Target, a 2Fe-2S ferredoxin from Alphaproteobacteria (possibly a single domain of the protein): MIHLRPHHLLCLLTYVGKGYSPDFVQNYDRIAGRMSEGEEIEIVDGPDDICAPLLTEDGAHCHGDSVGARDALAARDAGAWLGLEITVGVRLTLNATRLSQLRAGFASGHVRIACQGCDWADLCTDVAQGGFAGVRLTGAL

Starting minibinder, 63 residues: SREEALQEMIDFIEDKKGERERLFLSYLKALKKNLLKVSEEEFEAVRLMYEIMKKEYEEALEN

A model of the two together, with the target as the first chain:
Amino acid sequence: MIHLRPHHLLCLLTYVGKGYSPDFVQNYDRIAGRMSEGEEIEIVDGPDDICAPLLTEDGAHCHGDSVGARDALAARDAGAWLGLEITVGVRLTLNATRLSQLRAGFASGHVRIACQGCDWADLCTDVAQGGFAGVRLTGAL
Amino acid sequence: SREEALQEMIDFIEDKKGERERLFLSYLKALKKNLLKVSEEEFEAVRLMYEIMKKEYEEALEN
């Protein structure tokens, strides 16, 4: 079971192996691989499995009030687009259909409002404009 | 064909002036360049988003 906060559903769409530190990237790659194999996700409302390496470092940005607002926006937008309820405790998988739907919504600007002000926003835009070349999260069949 | 469908989407979006349309246009062009690697799931998702954006444009004209 992968524990995931809502706005990381969007971050995963454009993840190409870049992040805050080598430990962060190693963990992110492992989680992306597990999700690509179809491992189930449980939605959480705080630091998640992707955040784990950052919890031992200064600047625990995973706890800020603005991060909670980004989670709410991501859950709303991704849920509306997929036709799913995305709330804390919900379990779901990202199959090829759902992943493709999220990426199309991201590439049109409809499912990325939560990414405003993100340190990585320009990278994510470039990845989407390139057709998501090099993304580490692929859908299970 | 899927190539013809993508070109029709590109042609419709290309003359729109919004930032969302510019982003989506770049994505459509990237897909067309690499069409053999575009899955059925990805093509269908793009087609659905296109129809939504087309509907949004038509609703804006009603104003």

The site on the target comprised helical residues W81, A96, T97, S100, Q101, R103, A104, A107, S108, T125 and A128 to G130, together with loop residues G109, H110, G131 and F132. The binder approached it with helix 2 (R20, L23, F24, S26, Y27, A30) and helix 3 (E41, A45, M49, I52, M53, E56). All structures and effects on binding described here were computed, and none was measured in the laboratory.

Mutations refer to the binder. Each design was made from, and compared with, the baseline, meaning the best sequence up to that point, initially the starting minibinder.

## Design 1: Y27S and E42L

Together, Y27S and E42L were predicted to destabilize the complex. In helix 2, Y27 had rested against target A107, G131 and F132, whereas E42 in helix 3 only grazed S100 and G131. The variant could not be placed reliably. Loss of the large aromatic ring was a plausible cause, although the mutations were not separated.

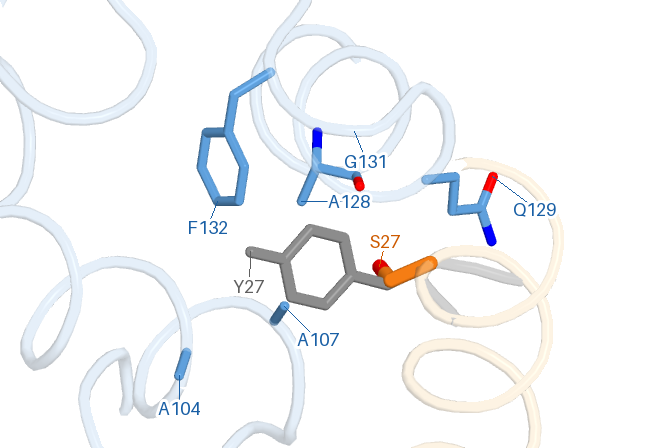
Y27S laid onto the baseline pose near target A107, G131 and F132, with the old side chain in gray, the new one in orange and target residues in blue. Here and below, any dashes link polar atoms that lie close in one sampled model; the text goes by what most predictions agree on, which may be fewer bonds.

## Design 2: F24Y

F24Y left predicted stability essentially unchanged. The binder's F24, in helix 2, lay against target S108; tyrosine kept that contact and also reached A107. The added hydroxyl was apparently tolerated without benefit, and F24 was retained.

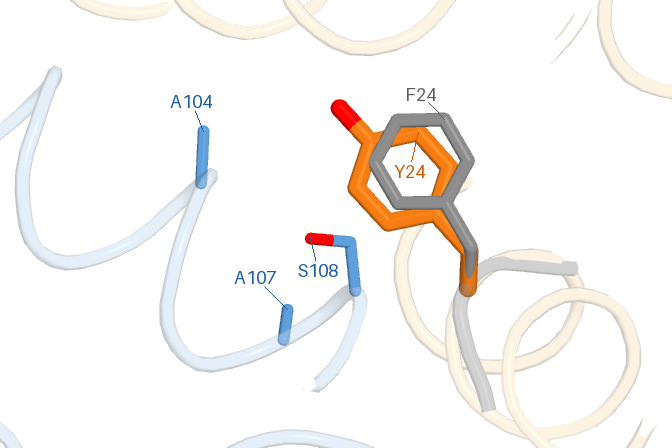
F24Y beside target A104, A107 and S108.

## Design 3: K17P and A30G

The predicted effect of K17P with A30G was negative. Binder K17, in a loop, had no persistent target contact, while A30 in helix 2 met target G130. No dependable binding mode emerged. Glycine removes the contacting methyl group and favors helices less, and proline restricts the backbone, so either could have been responsible.

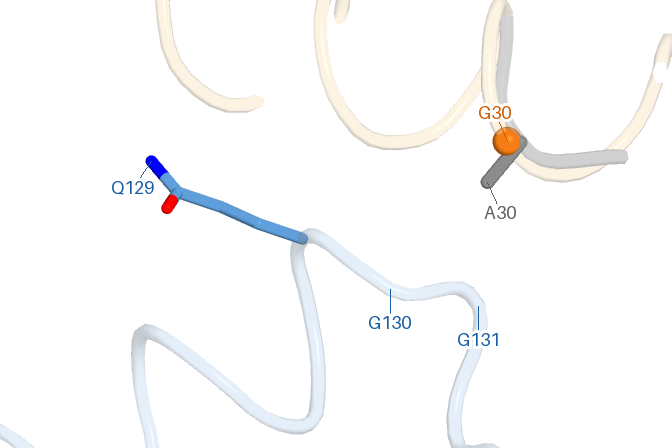
A30G superimposed on the baseline pose, with target Q129, G130 and G131.

## Design 4: Y27L

On its own, Y27L was predicted to destabilize the complex. The tyrosine had covered target A107, G131 and F132, and with leucine the binder's position became uncertain. Hydrophobicity alone therefore seemed insufficient: a shorter, branched side chain probably could not replace a flat ring on this patch.

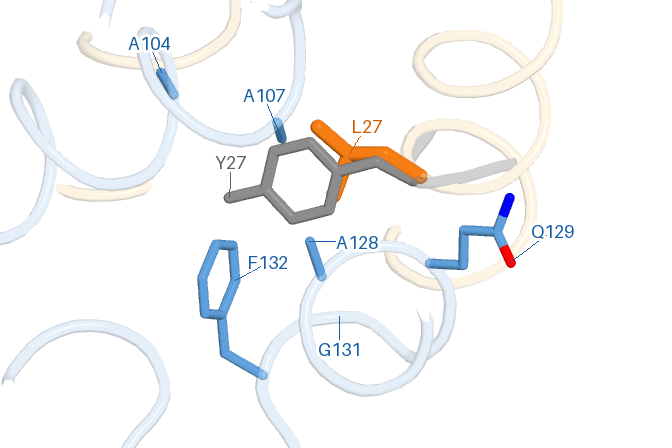
Y27L overlaid on the baseline pose among target A104, A107, G131 and F132.

## Design 5: F24E

F24E had a negative predicted effect. The ring that had leaned on target S108 gave way to a carboxylate, and the resulting pose was unreliable. Since tyrosine had been tolerated, this position appeared to suit an aromatic ring better than a charged group, which is costly to shield from water.

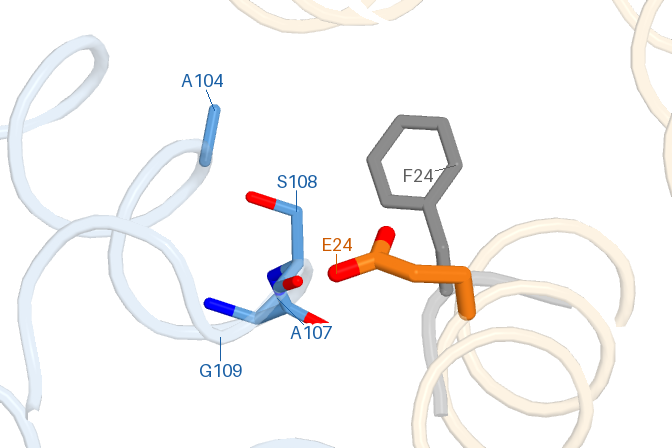
F24E placed on the baseline pose near target A107, S108 and G109.

## Design 6: R20I and E41D

The combination of R20I and E41D was predicted to destabilize the complex. Binder R20 had lain along target S108, G109 and H110, hydrogen bonding to the histidine, and E41 in helix 3 had touched A96 and T97. The variant's contacts could not be assigned. Both replacements shortened a side chain, and isoleucine cannot form arginine's hydrogen bonds, but their separate costs were unknown.

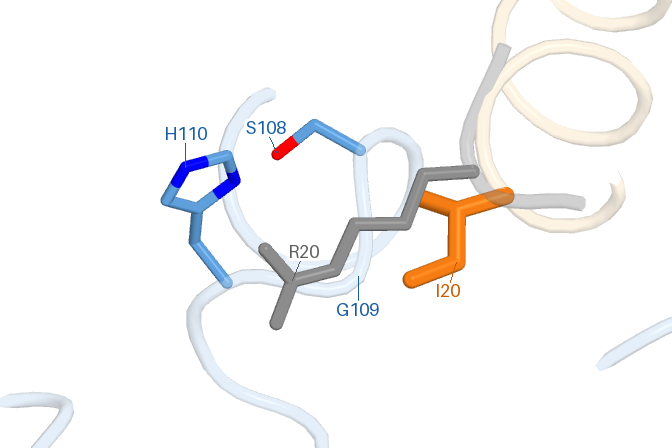
R20I next to target S108, G109 and H110.

## Design 7: Y27I

For Y27I, the predicted effect was negative. No well-defined interface replaced the tyrosine's contacts with target A107, G131 and F132. Isoleucine thus behaved like leucine, supporting the inference that the patch needed the reach or flat face of tyrosine.

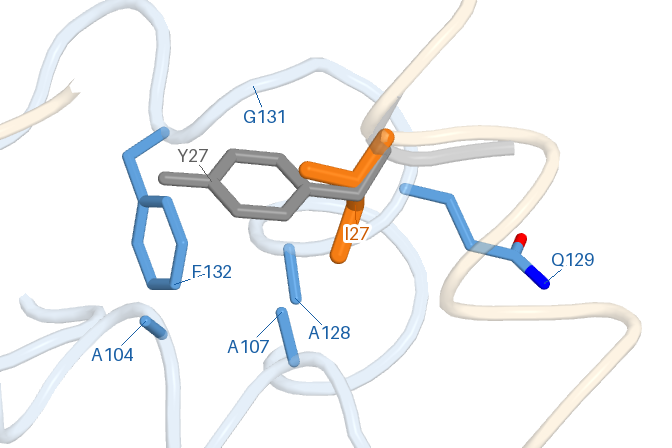
Y27I mapped onto the baseline pose, with target A107, Q129, G131 and F132.

## Design 8: M49G

M49G was predicted to stabilize the complex substantially. In helix 3, M49 had contacted target W81, A104, S108 and H110, whereas glycine only brushed W81. Elsewhere, binder L23 gained contacts with target R112 and A128, and F24 with A107, while R20 stopped packing against H110 and E41 against A96.

Glycine usually weakens a helix, so the gain suggested that the long methionine had crowded the interface and that its removal let helix 2 settle more favorably. This design became the baseline.

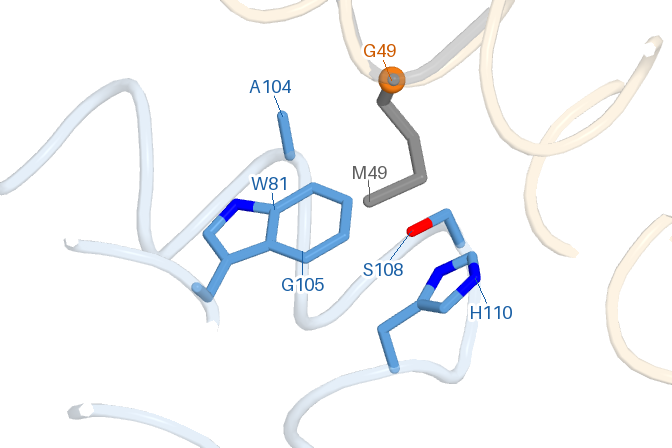
M49G facing target W81, A104, S108 and H110.

## Design 9: L23M and S26H

Pairing L23M with S26H made no appreciable difference to predicted stability. In helix 2, methionine kept the leucine's contacts with target A107, R112 and Q129 but lost A128. Histidine met Q129, as serine had. Neither side chain found a new partner, and neither mutation was kept.

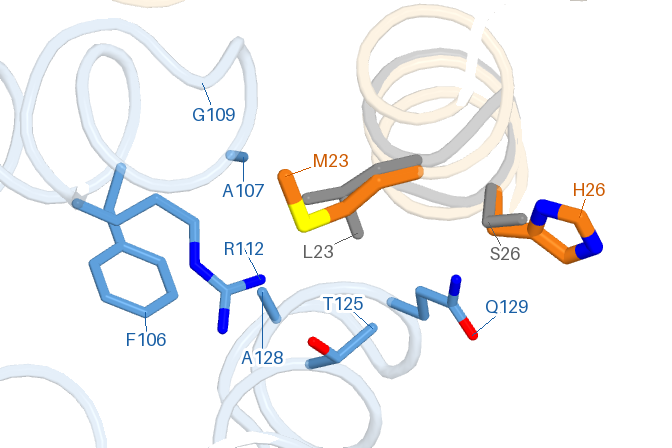
L23M and S26H near target A107, R112, A128 and Q129.

## Design 10: I13M and L23V

I13M and L23V were jointly predicted to stabilize the complex. Binder position 13, in helix 1, made no lasting target contact before or after. V23 touched only target A107, giving up the leucine's contacts with R112, A128 and Q129. The contacts did not explain the gain, which might have reflected an easier fit for valine or altered packing within the binder. Both mutations entered the baseline.

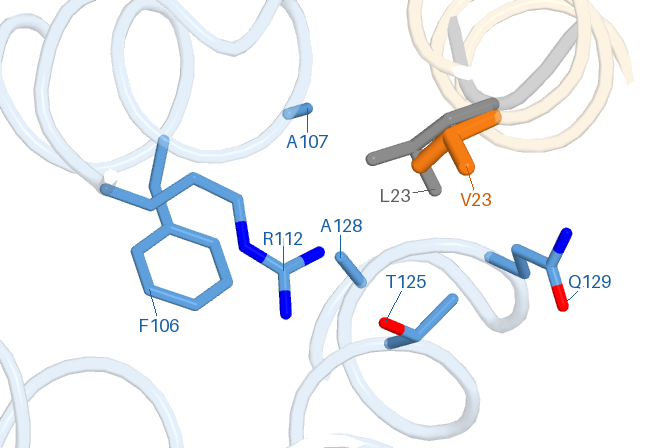
L23V with target A107, R112, A128 and Q129.

## Design 11: E41R

The predicted effect of E41R was neutral. In the current baseline, binder E41 lay against target A96 and T97, and arginine kept only A96. Tolerance of a charge reversal suggested that charge mattered little beside these uncharged residues. E41 was retained.

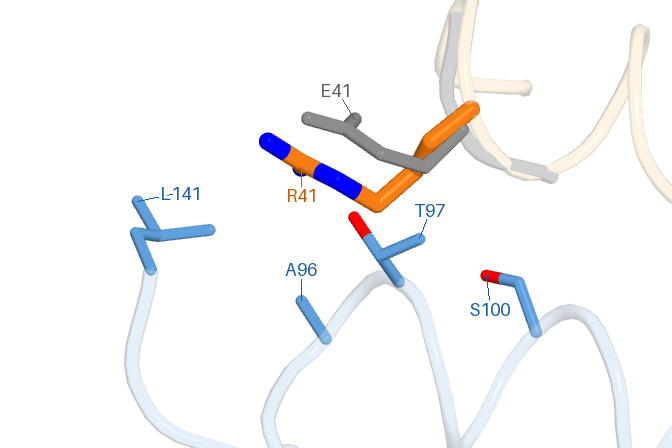
E41R alongside target A96, T97 and S100.

## Design 12: V23L and E56K

V23L combined with E56K was predicted to destabilize the complex severely. Binder V23 had touched target A107, and E56 in helix 3 had both packed against and hydrogen bonded to H110. The variant had no trustworthy pose. Leucine at 23 had been compatible with a defined interface earlier, which cast suspicion on the charge reversal at 56, although the reversion may also have contributed.

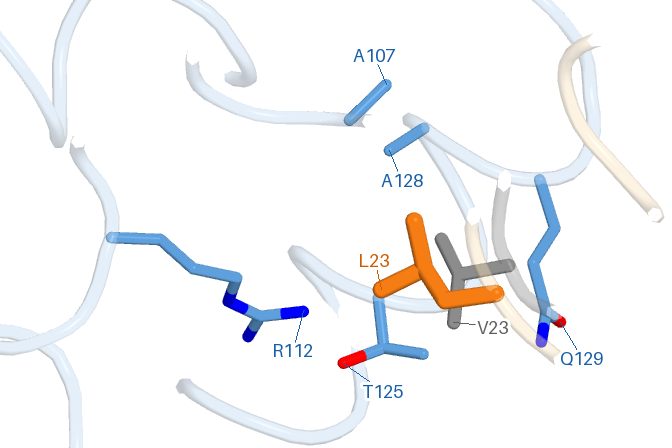
V23L in the vicinity of target A107, R112 and Q129.

## Design 13: A45L

A45L alone had a strongly negative predicted effect. The alanine, in helix 3, had sat against target S100 and Q101, and the leucine variant could not be positioned with confidence. Most likely the helices approached too closely here to admit a larger side chain.

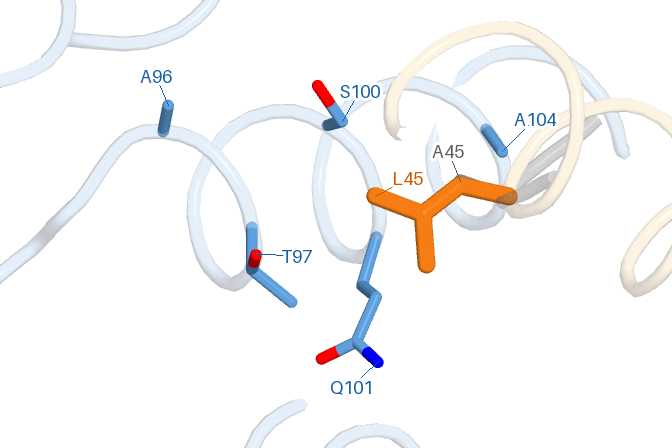
A45L laid over the baseline pose, with target T97, S100, Q101 and A104.

## Design 14: Y27E

Y27E was predicted to destabilize the complex markedly. With glutamate replacing the ring that had spanned target A107, G131 and F132, the binding mode was unresolved. A carboxylate was presumably a poor match for this largely nonpolar patch and, like the earlier replacements, lacked tyrosine's broad face.

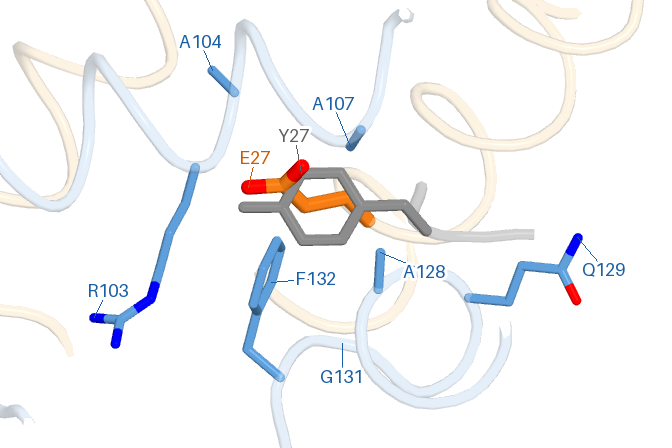
Y27E amid target R103, A107, G131 and F132.

## Design 15: S26H and E56R

The predicted effect of S26H with E56R was strongly negative. Binder H26 preserved the contact with target Q129. R56 still hydrogen bonded to H110 but no longer packed against it. Binder R20 gained a contact with G109, and target S100 exchanged binder A45 for E42 as a partner.

S26H had appeared in a neutral pair earlier, so E56R was the likelier cause. Both designs with a positive charge at 56 fared poorly, suggesting that H110 was better matched by glutamate, although neither isolated the change.

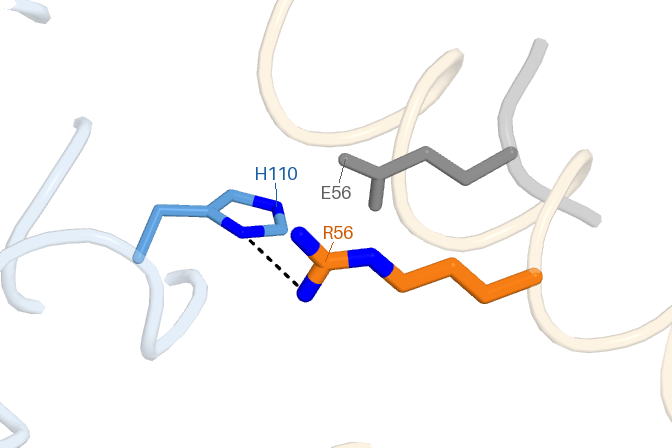
E56R opposite target H110.

## Design 16: V23I and G49P

With V23I and G49P, predicted stability stayed about the same. Binder I23 contacted target T125 and Q129 in place of A107, and P49 reached W81, A104 and S108. Binder Y27 also gained A104, L48 gained W81 and M53 gained H110, while E56 lost its hydrogen bond and packing with H110.

These gains and losses may have offset one another. Compact proline seemed to fit where methionine had been unfavorable, and the E56 hydrogen bond was apparently dispensable in this arrangement. The baseline was unchanged.

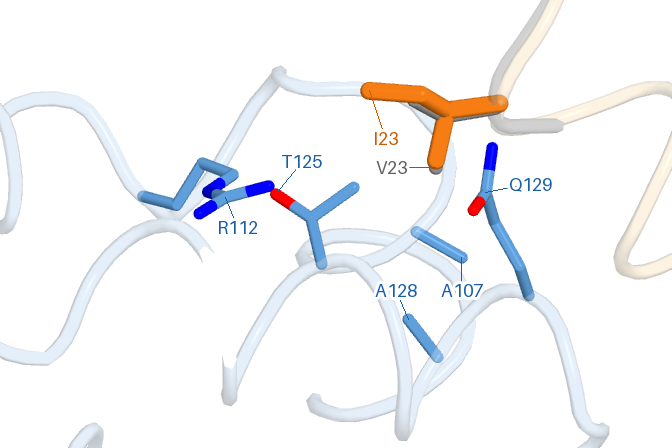
V23I close to target A107, T125 and Q129.

## Design 17: Y27M and A45L

A large destabilization was predicted for Y27M together with A45L. Binder Y27 had covered target A107, G131 and F132, and A45 had met S100 and Q101; the variant yielded no credible placement. A45L had been strongly unfavorable by itself, so the result said little about methionine at 27.

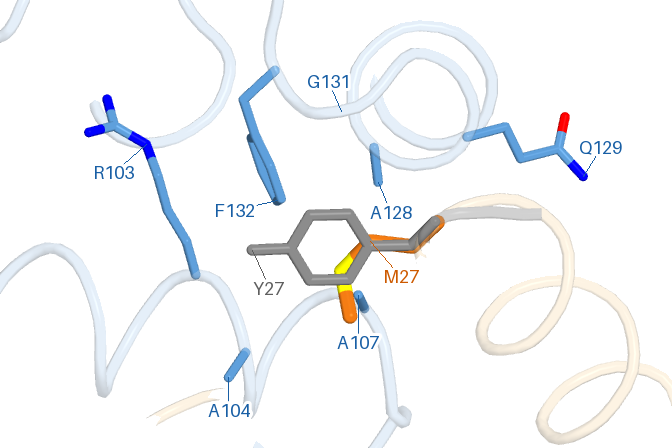
Y27M superimposed on the baseline pose near target A104, A107, G131 and F132.

## Design 18: L48V and E58L

L48V with E58L had a positive predicted effect. Both positions lay in binder helix 3, and neither made a sustained target contact before or after. The only new contact was between binder R20 and target G109. An indirect effect on the binder's packing or orientation was possible, but could not be assigned to either mutation. Both were carried forward.

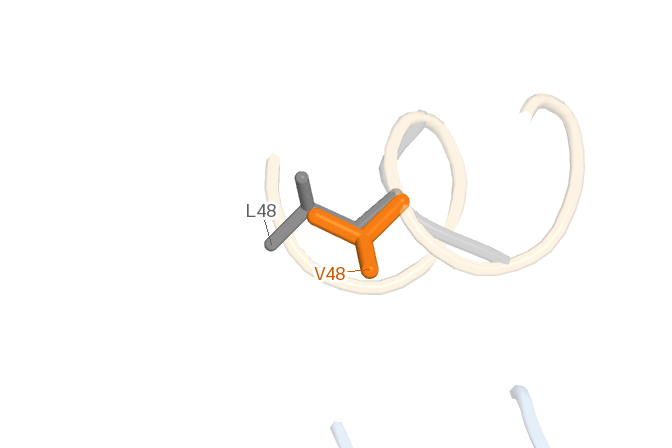
L48V, with no target residue near enough to be drawn.

## Final design and preferences of the site

Design 18 was the best overall, carrying I13M, L23V, L48V, M49G and E58L. It had a confidently modelled interface and was predicted to form a far more stable complex than the starting binder.

Final sequence: SREEALQEMIDFMEDKKGERERVFLSYLKALKKNLLKVSEEEFEAVRVGYEIMKKEYLEALEN

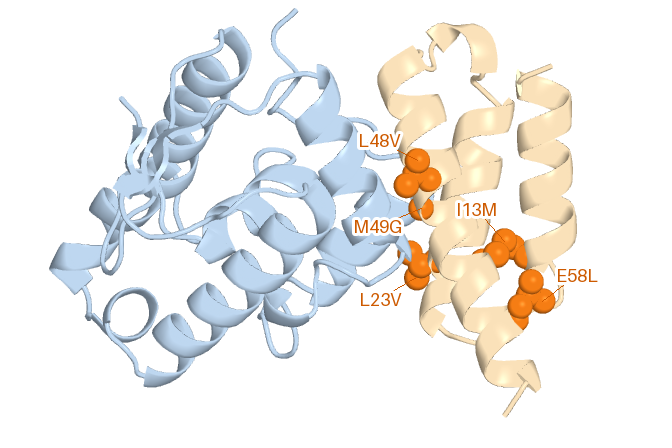
The final complex, with the target in pale blue, the binder in pale orange and side chains that differ from the start as orange spheres.

On binder helix 2, the predictions favored tyrosine at 27 over target A107, G131 and F132, and an aromatic ring at 24 against A107 and S108. They also supported valine at 23 beside A107, although its benefit was not separated from that of I13M. R20 along target S108 and G109 and A30 against G130 appeared worth keeping, on the evidence of paired mutations only.

On helix 3, the predictions favored small residues where the binder passed close to the target: alanine at 45 against S100 and Q101, and glycine at 49 near W81. Glutamate at 56 was the preferred partner for target H110. Binder I52, against W81 and H110, and M53, against S108, completed the interface but were never varied. Position 41, beside target A96 and T97, accepted a long side chain of either charge.

The changes to avoid, according to the predictions, were aliphatic or acidic replacements for Y27, glutamate at 24, long or bulky side chains at 45 and 49, and probably a positive charge at 56. Additional contacts were not in themselves a sign of improvement, since the largest predicted gain came from removing a side chain that had touched the target extensively.